Side-chain changes in a minibinder for a phosphotransferase EIIB protein

The target was a Lactobacillaceae protein containing a phosphotransferase system EIIB type 2/3 domain, with this sequence: MLKIVVACGSGIATSETVVGSIKTFLEKHSVTGIDVEATDFKQLSSVLANYDVYVWLAKPTPEIQEICEKEGIPDVNGVDILTGAKGDDTYLDLVNALMKLRNAS

The starting design was an 89-residue minibinder: LHRTRRLVRRLKRRVDGFSGEAQETGRDYVLSARQYLDLADALYERLAEVMNSADRDEDAIAMLRRKIQVIENDLFGLVARLQAHVANN

Predicted starting complex, target first:
Amino acid sequence: MLKIVVACGSGIATSETVVGSIKTFLEKHSVTGIDVEATDFKQLSSVLANYDVYVWLAKPTPEIQEICEKEGIPDVNGVDILTGAKGDDTYLDLVNALMKLRNAS
Amino acid sequence: LHRTRRLVRRLKRRVDGFSGEAQETGRDYVLSARQYLDLADALYERLAEVMNSADRDEDAIAMLRRKIQVIENDLFGLVARLQAHVANN
Repeated sequence: MLKIVVACGSGIATSETVVGSIKTFLEKHSVTGIDVEATDFKQLSSVLANYDVYVWLAKPTPEIQEICEKEGIPDVNGVDILTGAKGDDTYLDLVNALMKLRNAS
Repeated sequence: LHRTRRLVRRLKRRVDGFSGEAQETGRDYVLSARQYLDLADALYERLAEVMNSADRDEDAIAMLRRKIQVIENDLFGLVARLQAHVANN
């Protein structure tokens, strides 16, 4: 089971919007074995190592970047998912990250 | 969003004058509010792009407007809590 985390400030509605968009995409393409969760940005550094992919809504800090590099956690631009700015390619980076992780295991 | 960003900046100056938990809590509100302001800016930029497109996808416009409403509701709730926090300290 791969685990995706989305982090935002103190409110959960924005993070849950992105979580919902990812879940809808995964369901549409019949992708299983993936859990998508939202977390509080304050808790992110302490829980991030428990996840496989980080979908960010604020540019990762140097601390978060170091954890991602150390733990092998790809970070994916969640603002592009929120806005749909890449159109048909909106989920490309996420799919590439998930495929790489599944093939490495 | 310019007026809201100015208000958050003013409230941050007040919070920076606090100490201990009052300062920490206020700074968390400020950080969250700034994050939501940045996300709102990104959504408005995308909305302008879609509205100016020759294609002009009305379903995408409606979806972007709804996402903006969700983010703005969260933002205004955070700003209200930040204002109350400042007033109580």

The site included the target's C8, the loop running from G9, and the helix bearing A13, T14 and T17. It also took in F41 and K42, and a largely nonpolar patch formed by L57, V79, L82 and T83. The binder faced this surface with its second helix, from D28 to R46, and its third, from L64 to D74.

All structures here were predicted, and the binding outcomes were computed from their interfaces rather than measured. Each candidate carried one mutation and was compared with the reference, meaning the best design up to that point.

The first candidate, A42S in the binder's second helix, was predicted to be tolerated. Alanine had only grazed the target's V79 and T83. Serine added a hydroxyl group, but the variant could not be placed reliably, leaving its contacts unknown. The starting design remained the reference.

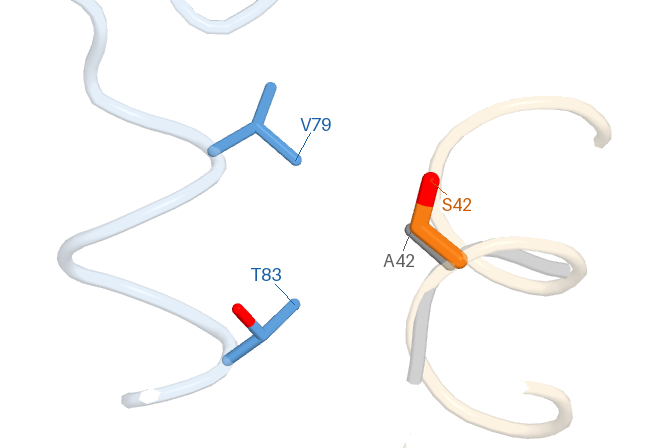
A42S beside the target's V79 and T83, with the old side chain in gray, the new one in orange and target residues in blue. Throughout, dashed lines are the polar contacts of just the one model drawn; only those that persist from model to model count as bonds in the text.

V70F, in the third helix, made the design less likely to bind, by the model, and was dropped. Valine had rested against the target's A13. A rigid aromatic ring may be too bulky so close to the target's helix, although no dependable structure was available to confirm this.

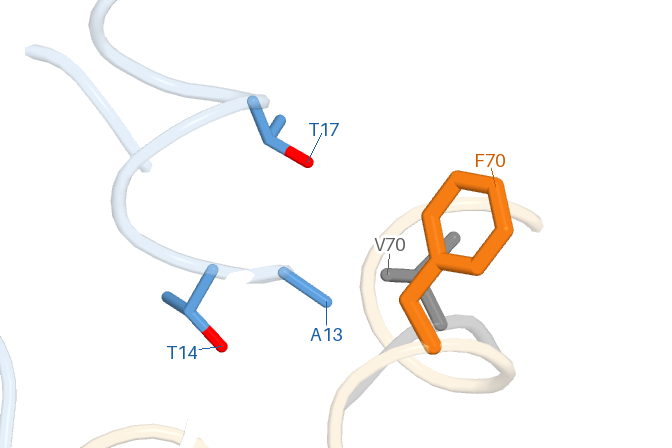
V70F with the target's A13, T14 and T17.

With L31V in the second helix, the design was about as likely to bind as before, by the model, and the reference stood. Leucine had lain against the target's F41, whereas the shorter valine made no consistent contact. This hydrophobic contact therefore seemed to contribute little.

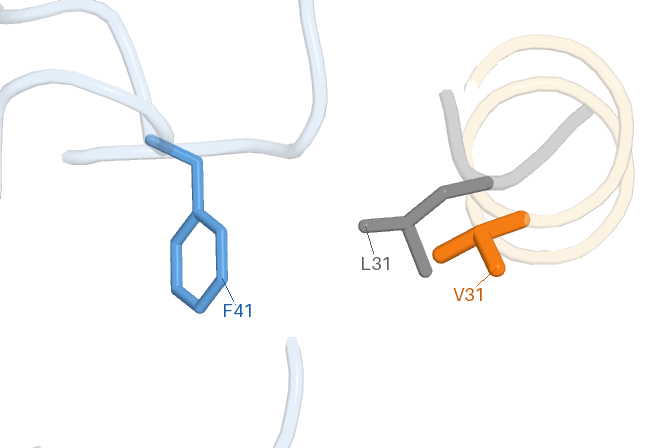
L31V and the target's F41.

K67R, in the third helix, was predicted to be advantageous and gave a new reference. Lysine had leaned on the target's T17 and L82 and donated a hydrogen bond to the L82 backbone. Arginine kept that bond and the T17 contact, and added hydrogen bonds to S21 and the backbone of I81. Its broad guanidinium group can donate in several directions at once, which probably suited this cluster of oxygen atoms.

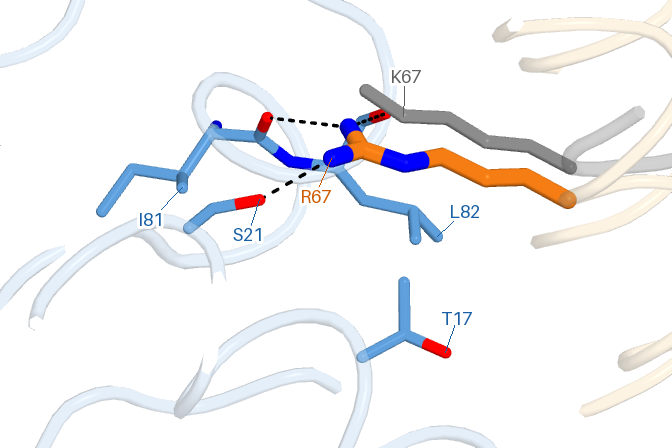
K67R among the target's T17, S21, I81 and L82.

The next candidate carried R46I in the second helix and was far less likely to bind, by the model. Arginine had stretched along the target's T83 and A85, and the isoleucine variant had no trustworthy placement. A shorter, branched side chain may have lacked the reach, or the lost charge may have mattered. R46 was retained.

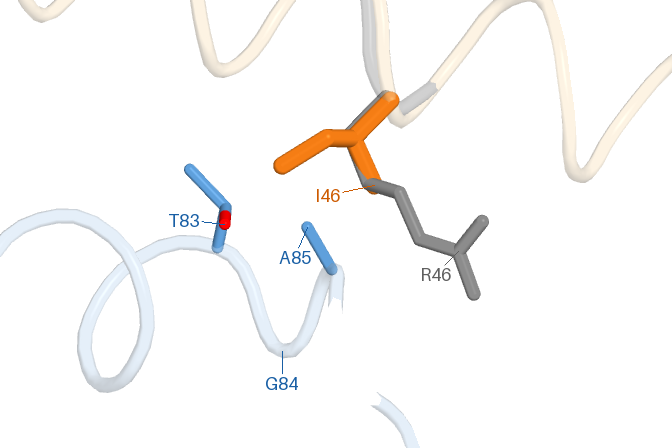
R46I, with the variant laid onto the earlier design's pose, near the target's T83, G84 and A85.

R67T, in the third helix, was predicted to be severely damaging, so arginine stayed. It had contacted the target's T17 and bonded to S21 and the backbone of I81 and L82. How the variant sat on the target was uncertain, but threonine, though polar, was probably much too short to bridge those partners.

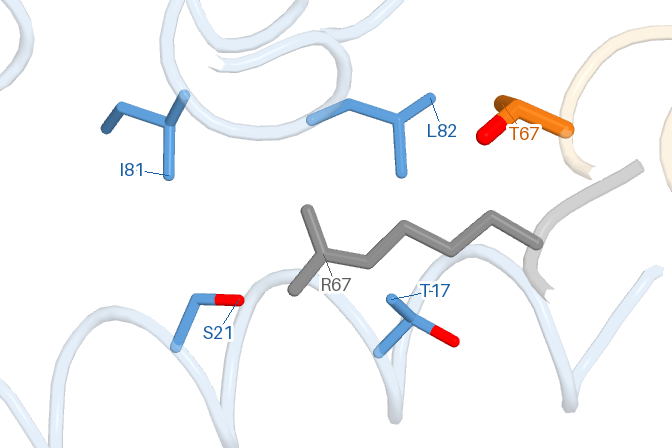
R67T with the target's T17, S21, I81 and L82.

V70L, also in the third helix, was tolerated in the prediction but did not displace the reference. Leucine met the target's A13 just as valine had. Set beside the phenylalanine result, this suggested room for a somewhat larger aliphatic side chain, though not for an aromatic ring.

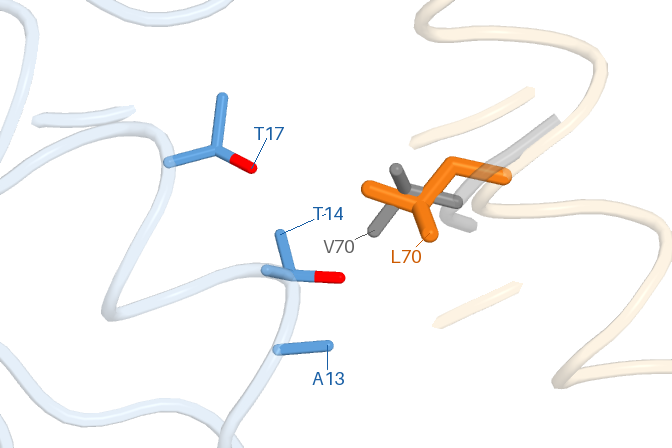
V70L beside the target's A13, T14 and T17.

In the second helix, L43I left the modelled likelihood of binding about the same, and leucine was kept. Both isomers nestled against the target's L82 and T83. Nonpolar bulk of this size apparently mattered more than where the side chain branched.

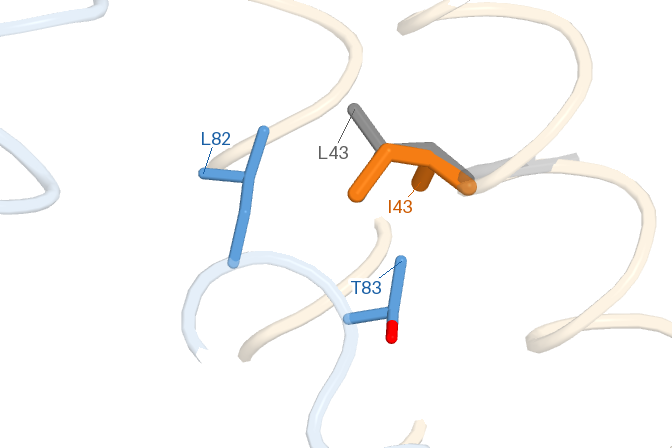
L43I next to the target's L82 and T83.

R81Q, toward the end of the third helix, was predicted to be tolerated. The binder's arginine had only brushed the target's S10, and glutamine had no lasting contact. Removing a charge so peripheral to the interface seemed to cost little, and the reference was unchanged.

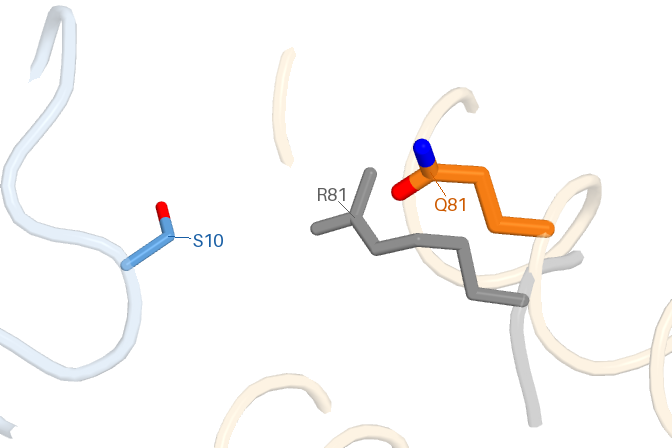
The binder's R81Q mutation and the target's S10.

I71V, in the third helix, made the design far more likely to bind, by the model, and was carried forward. Both residues sat against the target's T14, but valine is smaller by one methylene group. Elsewhere, the binder's D74 gained contact with the target's G11, and the binder's Y36 regained a contact with T14 that the starting design had shown. The smaller side chain may have let its neighbours settle closer to the target.

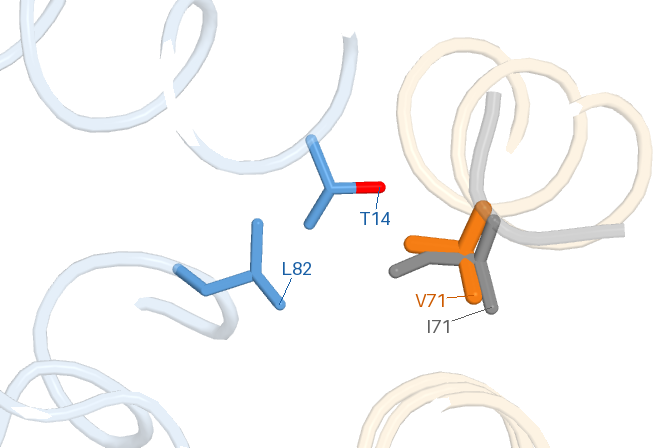
I71V with the target's T14 and L82.

Further along that helix, L78T was predicted to be advantageous and joined K67R and I71V in the reference. Leucine and the smaller, more polar threonine each only skimmed the target's S10, while the binder's Y36 lost its packing against the target's G11. These contacts did not explain the gain.

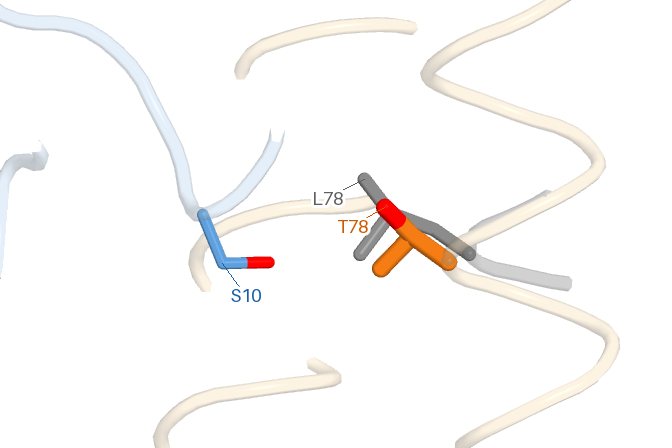
L78T near the target's S10.

The candidate with D28N, in the second helix, was about as likely to bind as the reference, by the model, and was not adopted. Aspartate had formed a salt bridge with the target's K42, which the neutral asparagine scarcely reached. Salt bridges often yield little net benefit because water also stabilizes the separated charges, and that may have applied here.

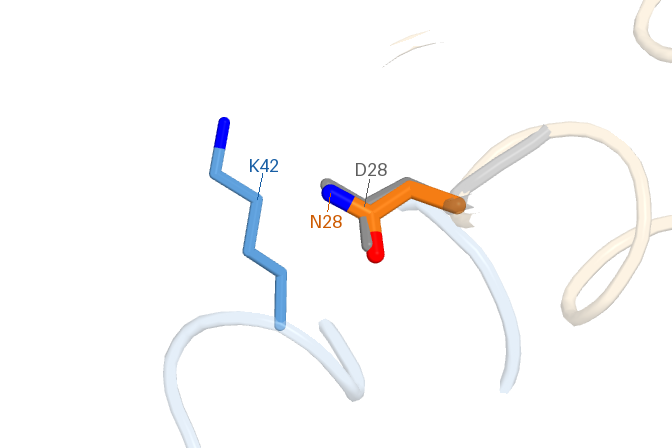
D28N and the target's K42.

For D74L, in the third helix, the predicted effect was strongly damaging. Aspartate had fitted against the target's G11 and formed hydrogen bonds with the backbone of A13 and T14 and with the T14 side chain. Leucine merely rested on A13. The binder's Y36 also shifted a backbone hydrogen bond from the target's G11 to S10, while its Q35 and R67 lost their packing against the target's F41 and L82, respectively. A carboxylate suits the free backbone NH groups at the start of a helix, and leucine probably left them unsatisfied. D74 was kept.

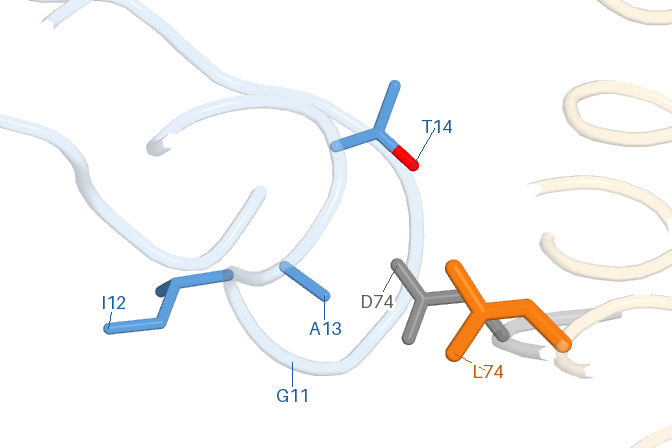
D74L beside the target's G11, I12, A13 and T14.

R67K put lysine back in the third helix and left the design less likely to bind, by the model. Lysine held on to the target's T17 and L82, including the L82 backbone bond, but the bonds to S21 and I81 disappeared. The binder's Q35 also lost contact with the target's F41. Arginine stayed, its wider hydrogen bonding apparently still useful after the changes at positions 71 and 78.

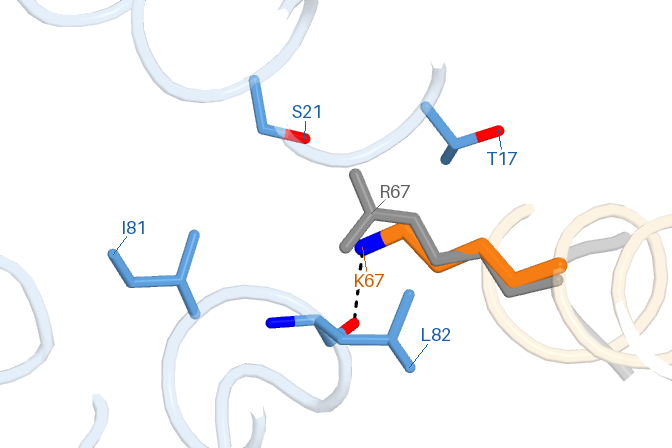
R67K among the target's T17, S21, I81 and L82.

V71N, a turn further along, was predicted to be damaging and was set aside. Asparagine replaced valine's packing against the target's T14 with a hydrogen bond. The binder's Q35 gained contact with the target's C8, and its Y36 gained bonds to the target backbone at G9 and I12. Added contacts need not mean a better interface: a polar amide may have been costly in a space suited to a compact nonpolar group.

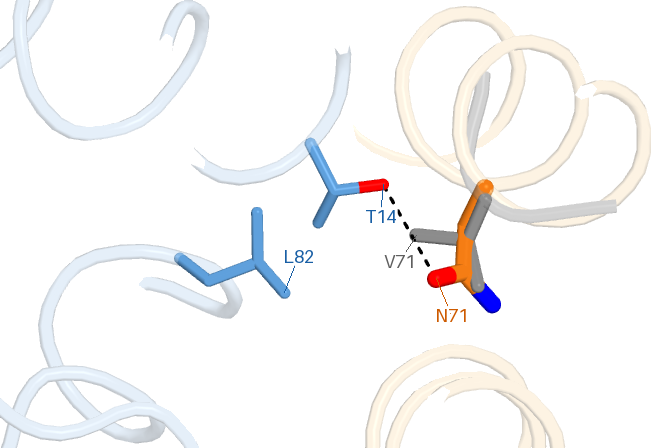
V71N with the target's T14 and L82.

With L64D, early in the third helix, binding became far less likely, by the model, and the reference kept leucine. That residue had covered the target's T83, which aspartate hardly touched, and the binder's Q35 lost its contact with the target's F41. A short, charged side chain was probably a poor partner for this largely nonpolar patch.

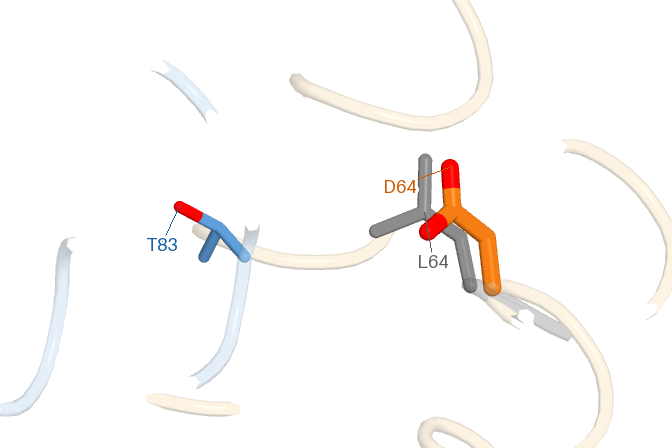
L64D next to the target's T83.

D74G, in the third helix, was predicted to be highly damaging and was not kept. Glycine made no stable target contact, giving up aspartate's fit against G11 and its bonds to A13 and T14. In the binder's second helix, L31 and Q35 lost their packing against the target's F41, and S32 against G9. Glycine can also weaken a helix, but the similar outcome with leucine pointed to the missing carboxylate as the shared cause.

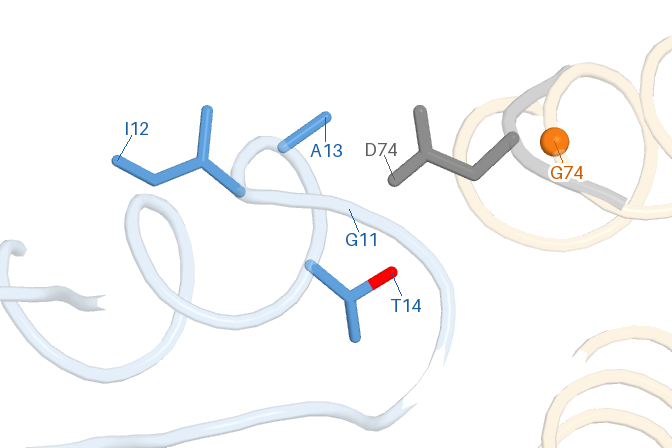
D74G beside the target's G11, I12, A13 and T14.

The best design of the series combined K67R, I71V and L78T and was far more likely to bind than the start, by the model, with a confidently predicted interface. Its sequence was: LHRTRRLVRRLKRRVDGFSGEAQETGRDYVLSARQYLDLADALYERLAEVMNSADRDEDAIAMLRRRIQVVENDLFGTVARLQAHVANN

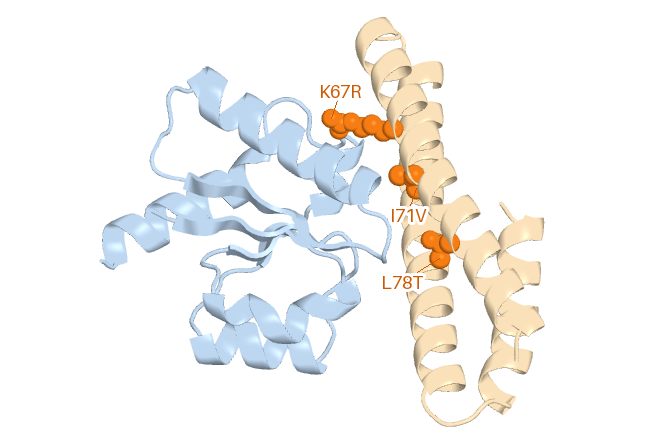
The whole final complex, with the target in pale blue, the binder in pale orange and the side chains that differ from the start as orange spheres.

For this target, the predictions favored polar side chains that could reach its backbone. Aspartate at binder position 74 engaged the start of the target's helix at A13 and T14, and arginine at 67 linked the target's S21 with the backbone of I81 and L82. Between them, position 71 did best with a small, nonpolar valine against T14. Leucine at 64 and arginine at 46 were preferred beside the target's T83, though each was compared with only one alternative. Threonine was favored over leucine at 78, for no evident structural reason.

The binder's S32, Q35 and Y36 bonded to the target backbone from C8 to G11, and its L39 lay against the target's L57, V79 and L82, but none was mutated, so their importance remained untested. Positions 28, 31, 42, 43, 70 and 81 each accepted a modest substitution. The predictions argued against removing the carboxylate at 74, shortening the side chain at 67, or placing isoleucine at 46, aspartate at 64, an aromatic ring at 70, or a larger or polar residue at 71.